Designing an antibody against a bacterial HMA domain

An aspartate near the end of a helix is the landmark of this site. It offers an antibody a negative charge, with a nonpolar patch on one side and the exposed backbone of a glycine-containing turn on the other. The target is a bacterial HMA domain-containing protein, and the binder is an antibody Fv.

Target: MQHTIINIKGMTCGGCTSSVTRVLSAISGVSEVNVSLEHANAEVTFDPDKTTLEAMHKVIDGAGFEVG

Starting design: VH: QVQLQESGPGLVKPSETLSLTCSVSGASVSDDISIWIRQPAGKGLEWIGRFLPWLPTAYNPSLRSRVTMSVDTSKNQFSLKLTSVTAADTAVYYCARSRFTSSGLAGIAYWGQGTLVTVSS VL: DIQMTQSPATLSASVGDRVSITCRASQSVGSRLAWYQQKPGKAPKLLIYKASTLQSGVPSRFSGSGSGSEFTLTISSLQPDDFAIYYCQQYSSTLYTFGQGTKVEIK

All structures and effects on binding here are a prediction model's estimates, and none has been measured. Numbering is sequential along each chain. Antibody residues are marked VH or VL, and unmarked residues belong to the target.

In the starting design, VL Arg32 forms a salt bridge with the aspartate, Asp61, and hydrogen-bonds to the backbone of Asp61 and Phe65. VL Lys50 pairs with Glu66. VH Phe100 lies against Lys58 and Asp61, while VH Asp31 and VH Leu52 also meet Lys58. VH Trp54 rests on Ile27 and Ser28, and VH Leu55 covers Val23, Gly62 and Ala63. Each mutant is made from and compared with the reference, the best design up to that point.

Mutant 1. VH P53Q with VH L55F, both in CDR-H2, underperforms badly in silico. VH Pro53 only grazes Val59 in the reference, whereas VH Leu55 fits against Val23, Gly62 and Ala63. The model cannot place the mutant with confidence. A phenyl ring may be too bulky for that patch, or glutamine may reshape the loop.

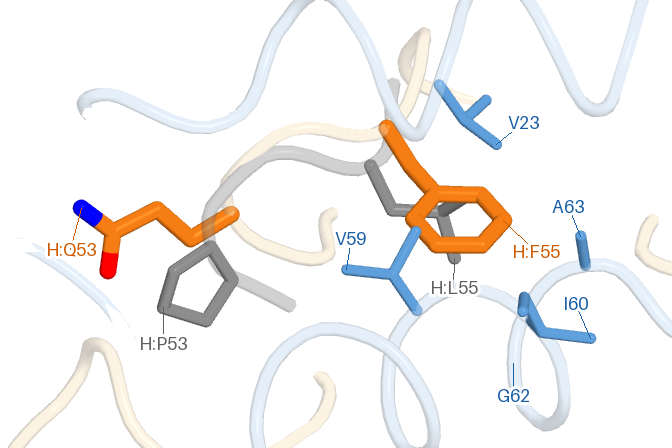
VH L55F and VH P53Q near Val23, Val59, Gly62 and Ala63, with old side chains gray, new ones orange and target residues blue. Each close-up shows one of several predicted models, with close polar atoms joined by dashes; the discussion ignores those that don't recur across predictions.

Mutant 2. Combining VH R50E in CDR-H2 with VL K50R in CDR-L2 makes binding far less likely, by the model. VH Arg50 lies at the edge of Gly62 and VL Lys50 pairs with Glu66, but the mutant has no reliable pose. Arginine keeps the VL charge in a different shape, while glutamate may be repelled by the carbonyls at the helix end. Either could be responsible.

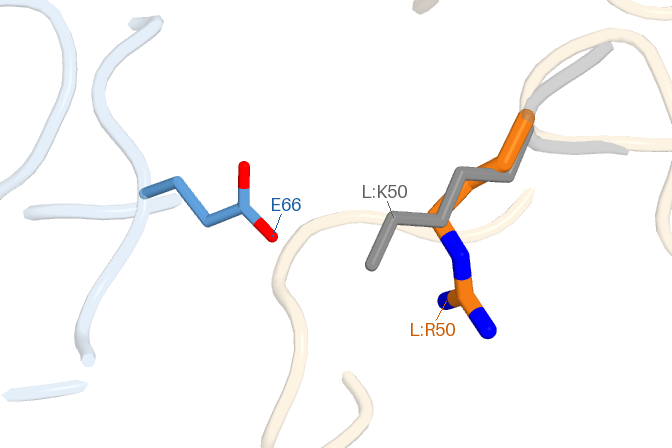
VL K50R beside Glu66, overlaid on the reference pose.

Mutant 3. VH I33M in CDR-H1 and VL S92H in CDR-L3 together underperform by a wide margin in silico. The original residues just brush Gly62 and Gly64, respectively, and the mutant's placement is uncertain. Longer or bulkier side chains might crowd the interface, but such faint contacts do not explain the loss.

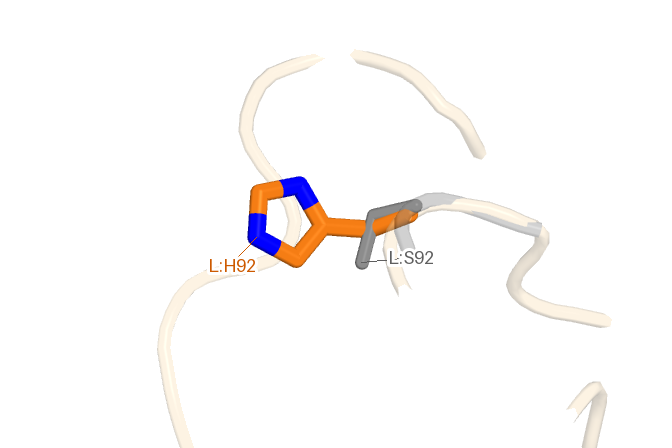
VL S92H overlaid on the reference pose, with no target residue close enough to draw.

Mutant 4. With VH P53L and VH F100E, the antibody is much less likely to bind, by the model. The light touch of VH Pro53 on Val59 and the fit of VH Phe100, in CDR-H3, against Lys58 and Asp61 give way to an unresolved pose. Glutamate removes a broad ring and brings negative charge toward Asp61, a plausible cause, though the leucine may contribute.

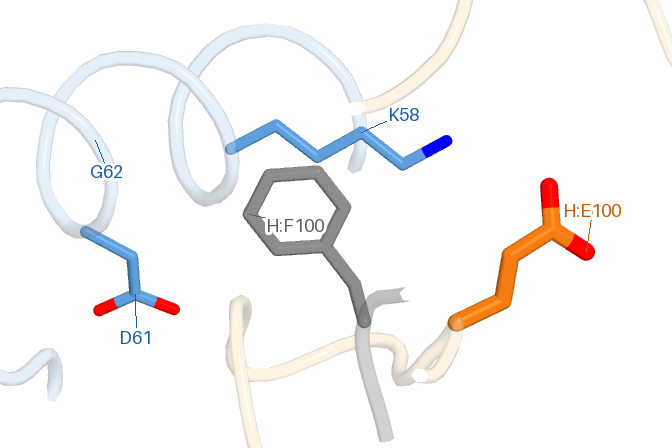
VH F100E near Lys58, Asp61 and Gly62.

Mutant 5. VH G104L, alone in CDR-H3, underperforms severely in silico. The glycine skims Asp61, and with leucine no dependable complex emerges. There may be no room for a side chain, or the loop may need a backbone conformation that glycine adopts most easily.

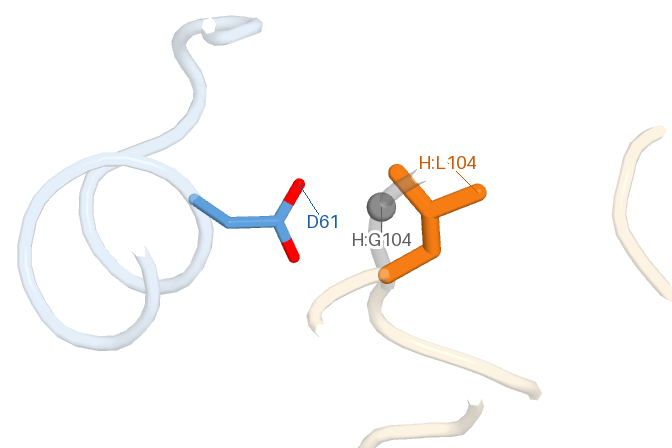
VH G104L beside Asp61.

Mutant 6. The model rates VH D31N in CDR-H1 plus VL T94S in CDR-L3 far less likely to bind. In the reference, VH Asp31 has a backbone hydrogen bond with Lys58, and VL Thr94 sits lightly on Gly62 and Ala63. The mutant finds no convincing position. Both mutations look mild, but one removes a charge near a lysine and the other a methyl group near an alanine, and either might matter.

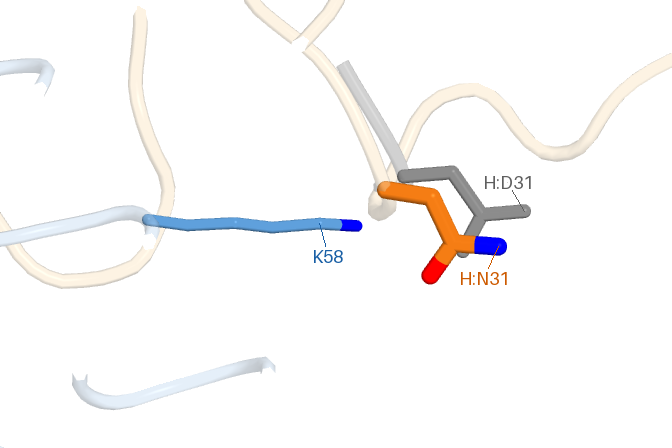
VH D31N near Lys58, overlaid on the reference pose.

Mutant 7. VH I33A paired with VH F100L underperforms heavily in silico. VH Ile33 borders Gly62 and VH Phe100 covers Lys58 and Asp61, but the smaller replacements yield no trustworthy pose. Both remain nonpolar, so lost volume or shape is the likelier explanation.

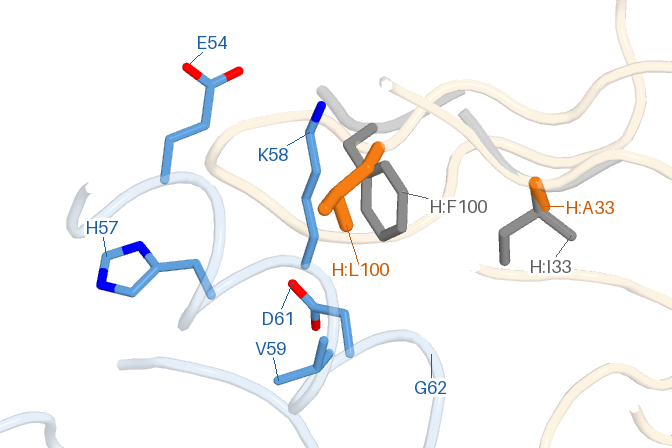
VH F100L and VH I33A near Lys58, Asp61 and Gly62, overlaid on the reference pose.

Mutant 8. VH F100Q by itself is far less likely to bind, by the model. With the ring gone from Lys58 and Asp61, the complex is no longer confidently predicted. This mutant isolates the position and suggests that a flat, nonpolar face suits the hydrocarbon portions of these charged residues better than a flexible amide does.

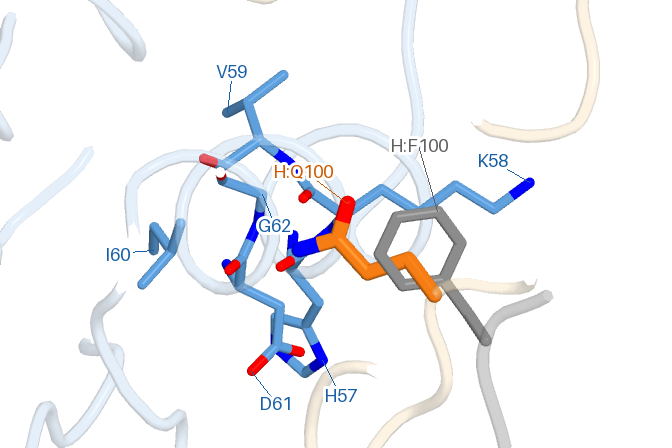
VH F100Q near Lys58, Asp61 and Gly62, overlaid on the reference pose.

Mutant 9. VH W54Y in CDR-H2 with VL G30R in CDR-L1 outperforms the reference in silico. Tyrosine lies on Ala26 and Ile27, where tryptophan lay on Ile27 and Ser28. Arginine hydrogen-bonds to the Gly64 backbone from a position that had no steady contact. Meanwhile, VH Leu52 leaves Lys58 and VL Lys50 loses its salt bridge to Glu66. The new contacts appear to outweigh these losses, though neither mutation can be credited alone. Both enter the reference.

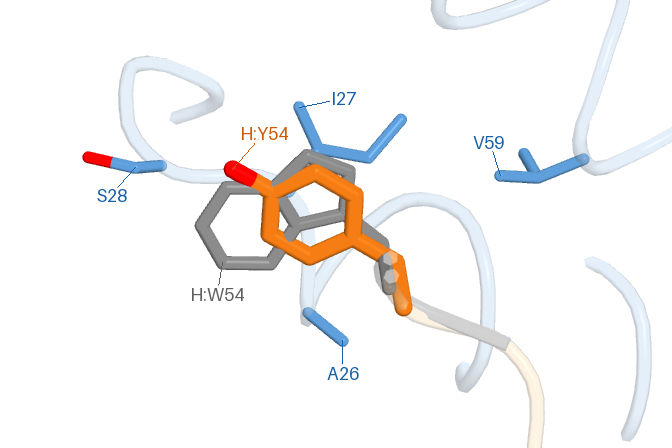
VH W54Y near Ala26, Ile27, Ser28 and Val59.

Mutant 10. VL S92E and VL T94N, both in CDR-L3, underperform markedly in silico. The old side chains make only glancing contact, serine with Gly64 and threonine with Gly62 and Ala63, and the mutant cannot be positioned reliably. An acid near backbone carbonyls, or an amide against the Ala63 methyl, could be a poor match.

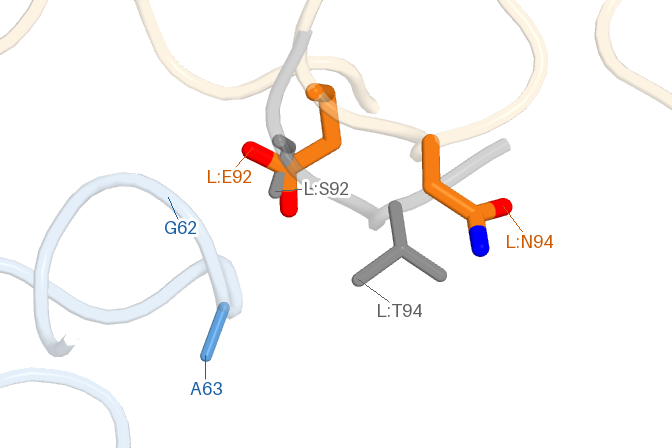
VL T94N and VL S92E near Gly62 and Ala63.

Mutant 11. VH L55P with VH F100W leaves the antibody much less likely to bind, by the model. The mutations replace the leucine on Val23, Gly62 and Ala63 and the ring on Lys58 and Asp61, and no credible pose remains. Proline constrains the backbone and has less reach, while tryptophan may overfill its space. Their effects cannot be separated.

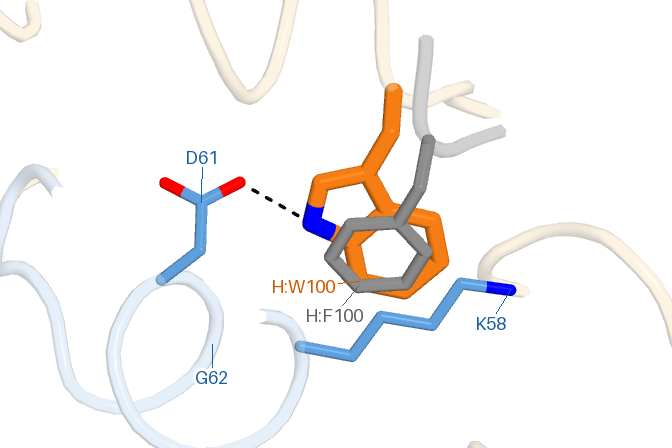
VH F100W near Lys58, Asp61 and Gly62.

Mutant 12. The pair VH P53K and VL T94V outperforms the reference in silico. Lysine, like proline, only grazes Val59, so this position does not strictly need proline. Valine swaps threonine's hydroxyl for a methyl and settles against Ala63, and VH Arg50 gains a hydrogen bond to the Gly62 backbone. The nonpolar match is an appealing explanation, although lysine could also act through the loop. This mutant becomes the reference.

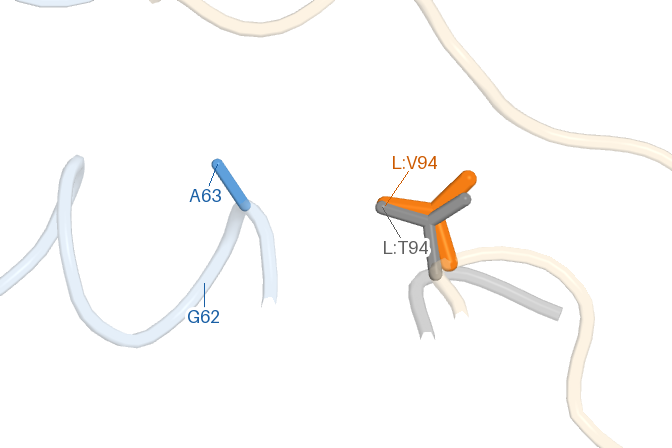
VL T94V beside Gly62 and Ala63.

Mutant 13. VH R50Q performs about as well as the reference in silico. Glutamine loses the hydrogen bond to Gly62 and makes no steady contact in its place, so that bond seems to contribute little. The reference keeps arginine.

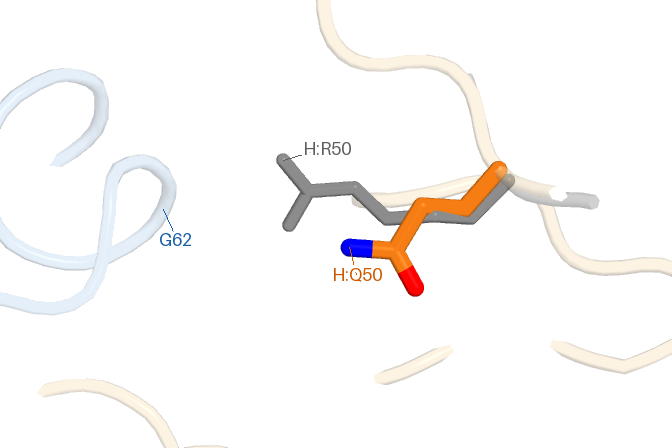
VH R50Q near Gly62.

Mutant 14. By the model, VH R50K with VL R30K is less likely to bind. VH Lys50 preserves the bond to Gly62, whereas VL Lys30 gives up the bond to Gly64 and merely brushes Gly10. Since the VH position tolerates glutamine, suspicion falls on the VL mutation. Arginine's longer reach and broad hydrogen-bonding group may matter beyond its charge.

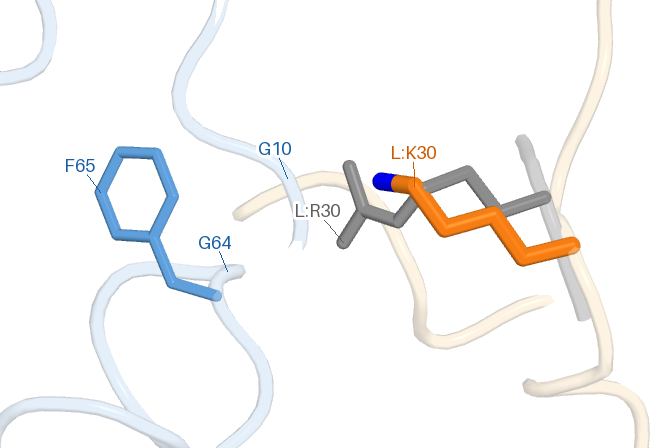
VL R30K near Gly10, Gly64 and Phe65.

Mutant 15. VL S52N in CDR-L2 together with VL V94L underperforms in silico. Neither serine nor asparagine holds a contact with the target, and leucine meets Ala63 as valine does. Compact valine may fit better, but the contacts leave the decline unexplained.

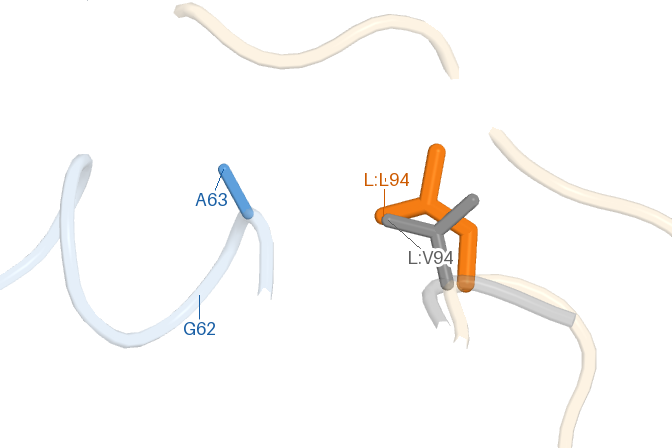
VL V94L beside Gly62 and Ala63.

Mutant 16. VH A106G in CDR-H3 makes the antibody more likely to bind, by the model. Neither residue touches the target steadily, so the effect is presumably indirect. Removing the methyl may let the loop settle more favorably. The glycine is carried into the reference.

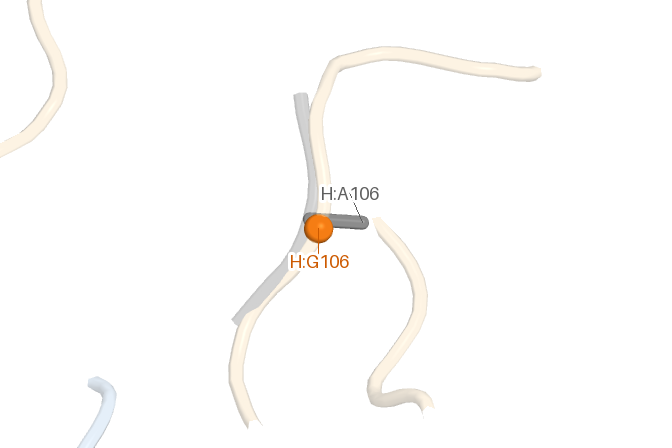
VH A106G, with no target residue close enough to draw.

Mutant 17. VL Q55E in CDR-L2 is roughly level with the reference in silico. Both glutamine and glutamate lack a steady target contact, consistent with the added charge making little difference. The reference is unchanged.

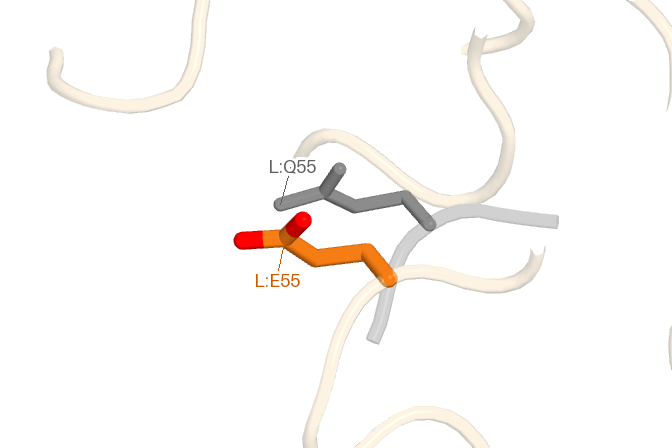
VL Q55E, with no target residue close enough to draw.

The best design is mutant 16, which carries VH P53K, W54Y and A106G and VL G30R and T94V. It far outperforms the starting design in silico, although its predicted interface is only moderately confident.

Final design: VH: QVQLQESGPGLVKPSETLSLTCSVSGASVSDDISIWIRQPAGKGLEWIGRFLKYLPTAYNPSLRSRVTMSVDTSKNQFSLKLTSVTAADTAVYYCARSRFTSSGLGGIAYWGQGTLVTVSS VL: DIQMTQSPATLSASVGDRVSITCRASQSVRSRLAWYQQKPGKAPKLLIYKASTLQSGVPSRFSGSGSGSEFTLTISSLQPDDFAIYYCQQYSSVLYTFGQGTKVEIK

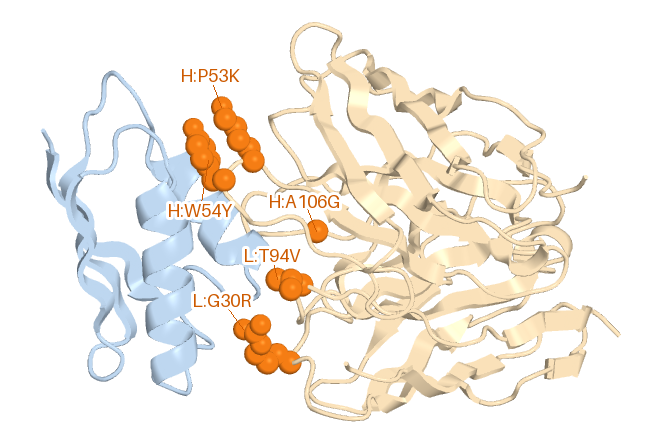
The final complex, with the target pale blue, the binder pale orange and side chains that differ from the start as orange spheres.

The predictions favor a binder that surrounds the helix end at Asp61. VL Arg32, never mutated here, supplies the salt bridge and bonds to the Asp61 and Phe65 backbone, while an arginine at VL position 30 reaches the Gly64 backbone. Phenylalanine at VH position 100 covers Lys58 and Asp61, with VH Asp31 bonded to Lys58 and VH Leu105 against Asp61. The nonpolar patch takes side chains of moderate size: VH Tyr54 on Ala26, Ile27 and Val59, VH Leu55 on Val23, Val59, Gly62 and Ala63, and VL Val94 on Ala63. Glycine is favored at VH positions 104 and 106, whereas the Glu66 salt bridge and the VH Arg50 hydrogen bond appear dispensable.

The clearest changes to avoid, by the model, are glutamine in place of VH Phe100 and bulk at VH Gly104. Other replacements of VH Phe100, changes to VH Leu55, lysine at VL position 30 and new acids near the helix end also look unfavorable, though that evidence comes only from paired mutations.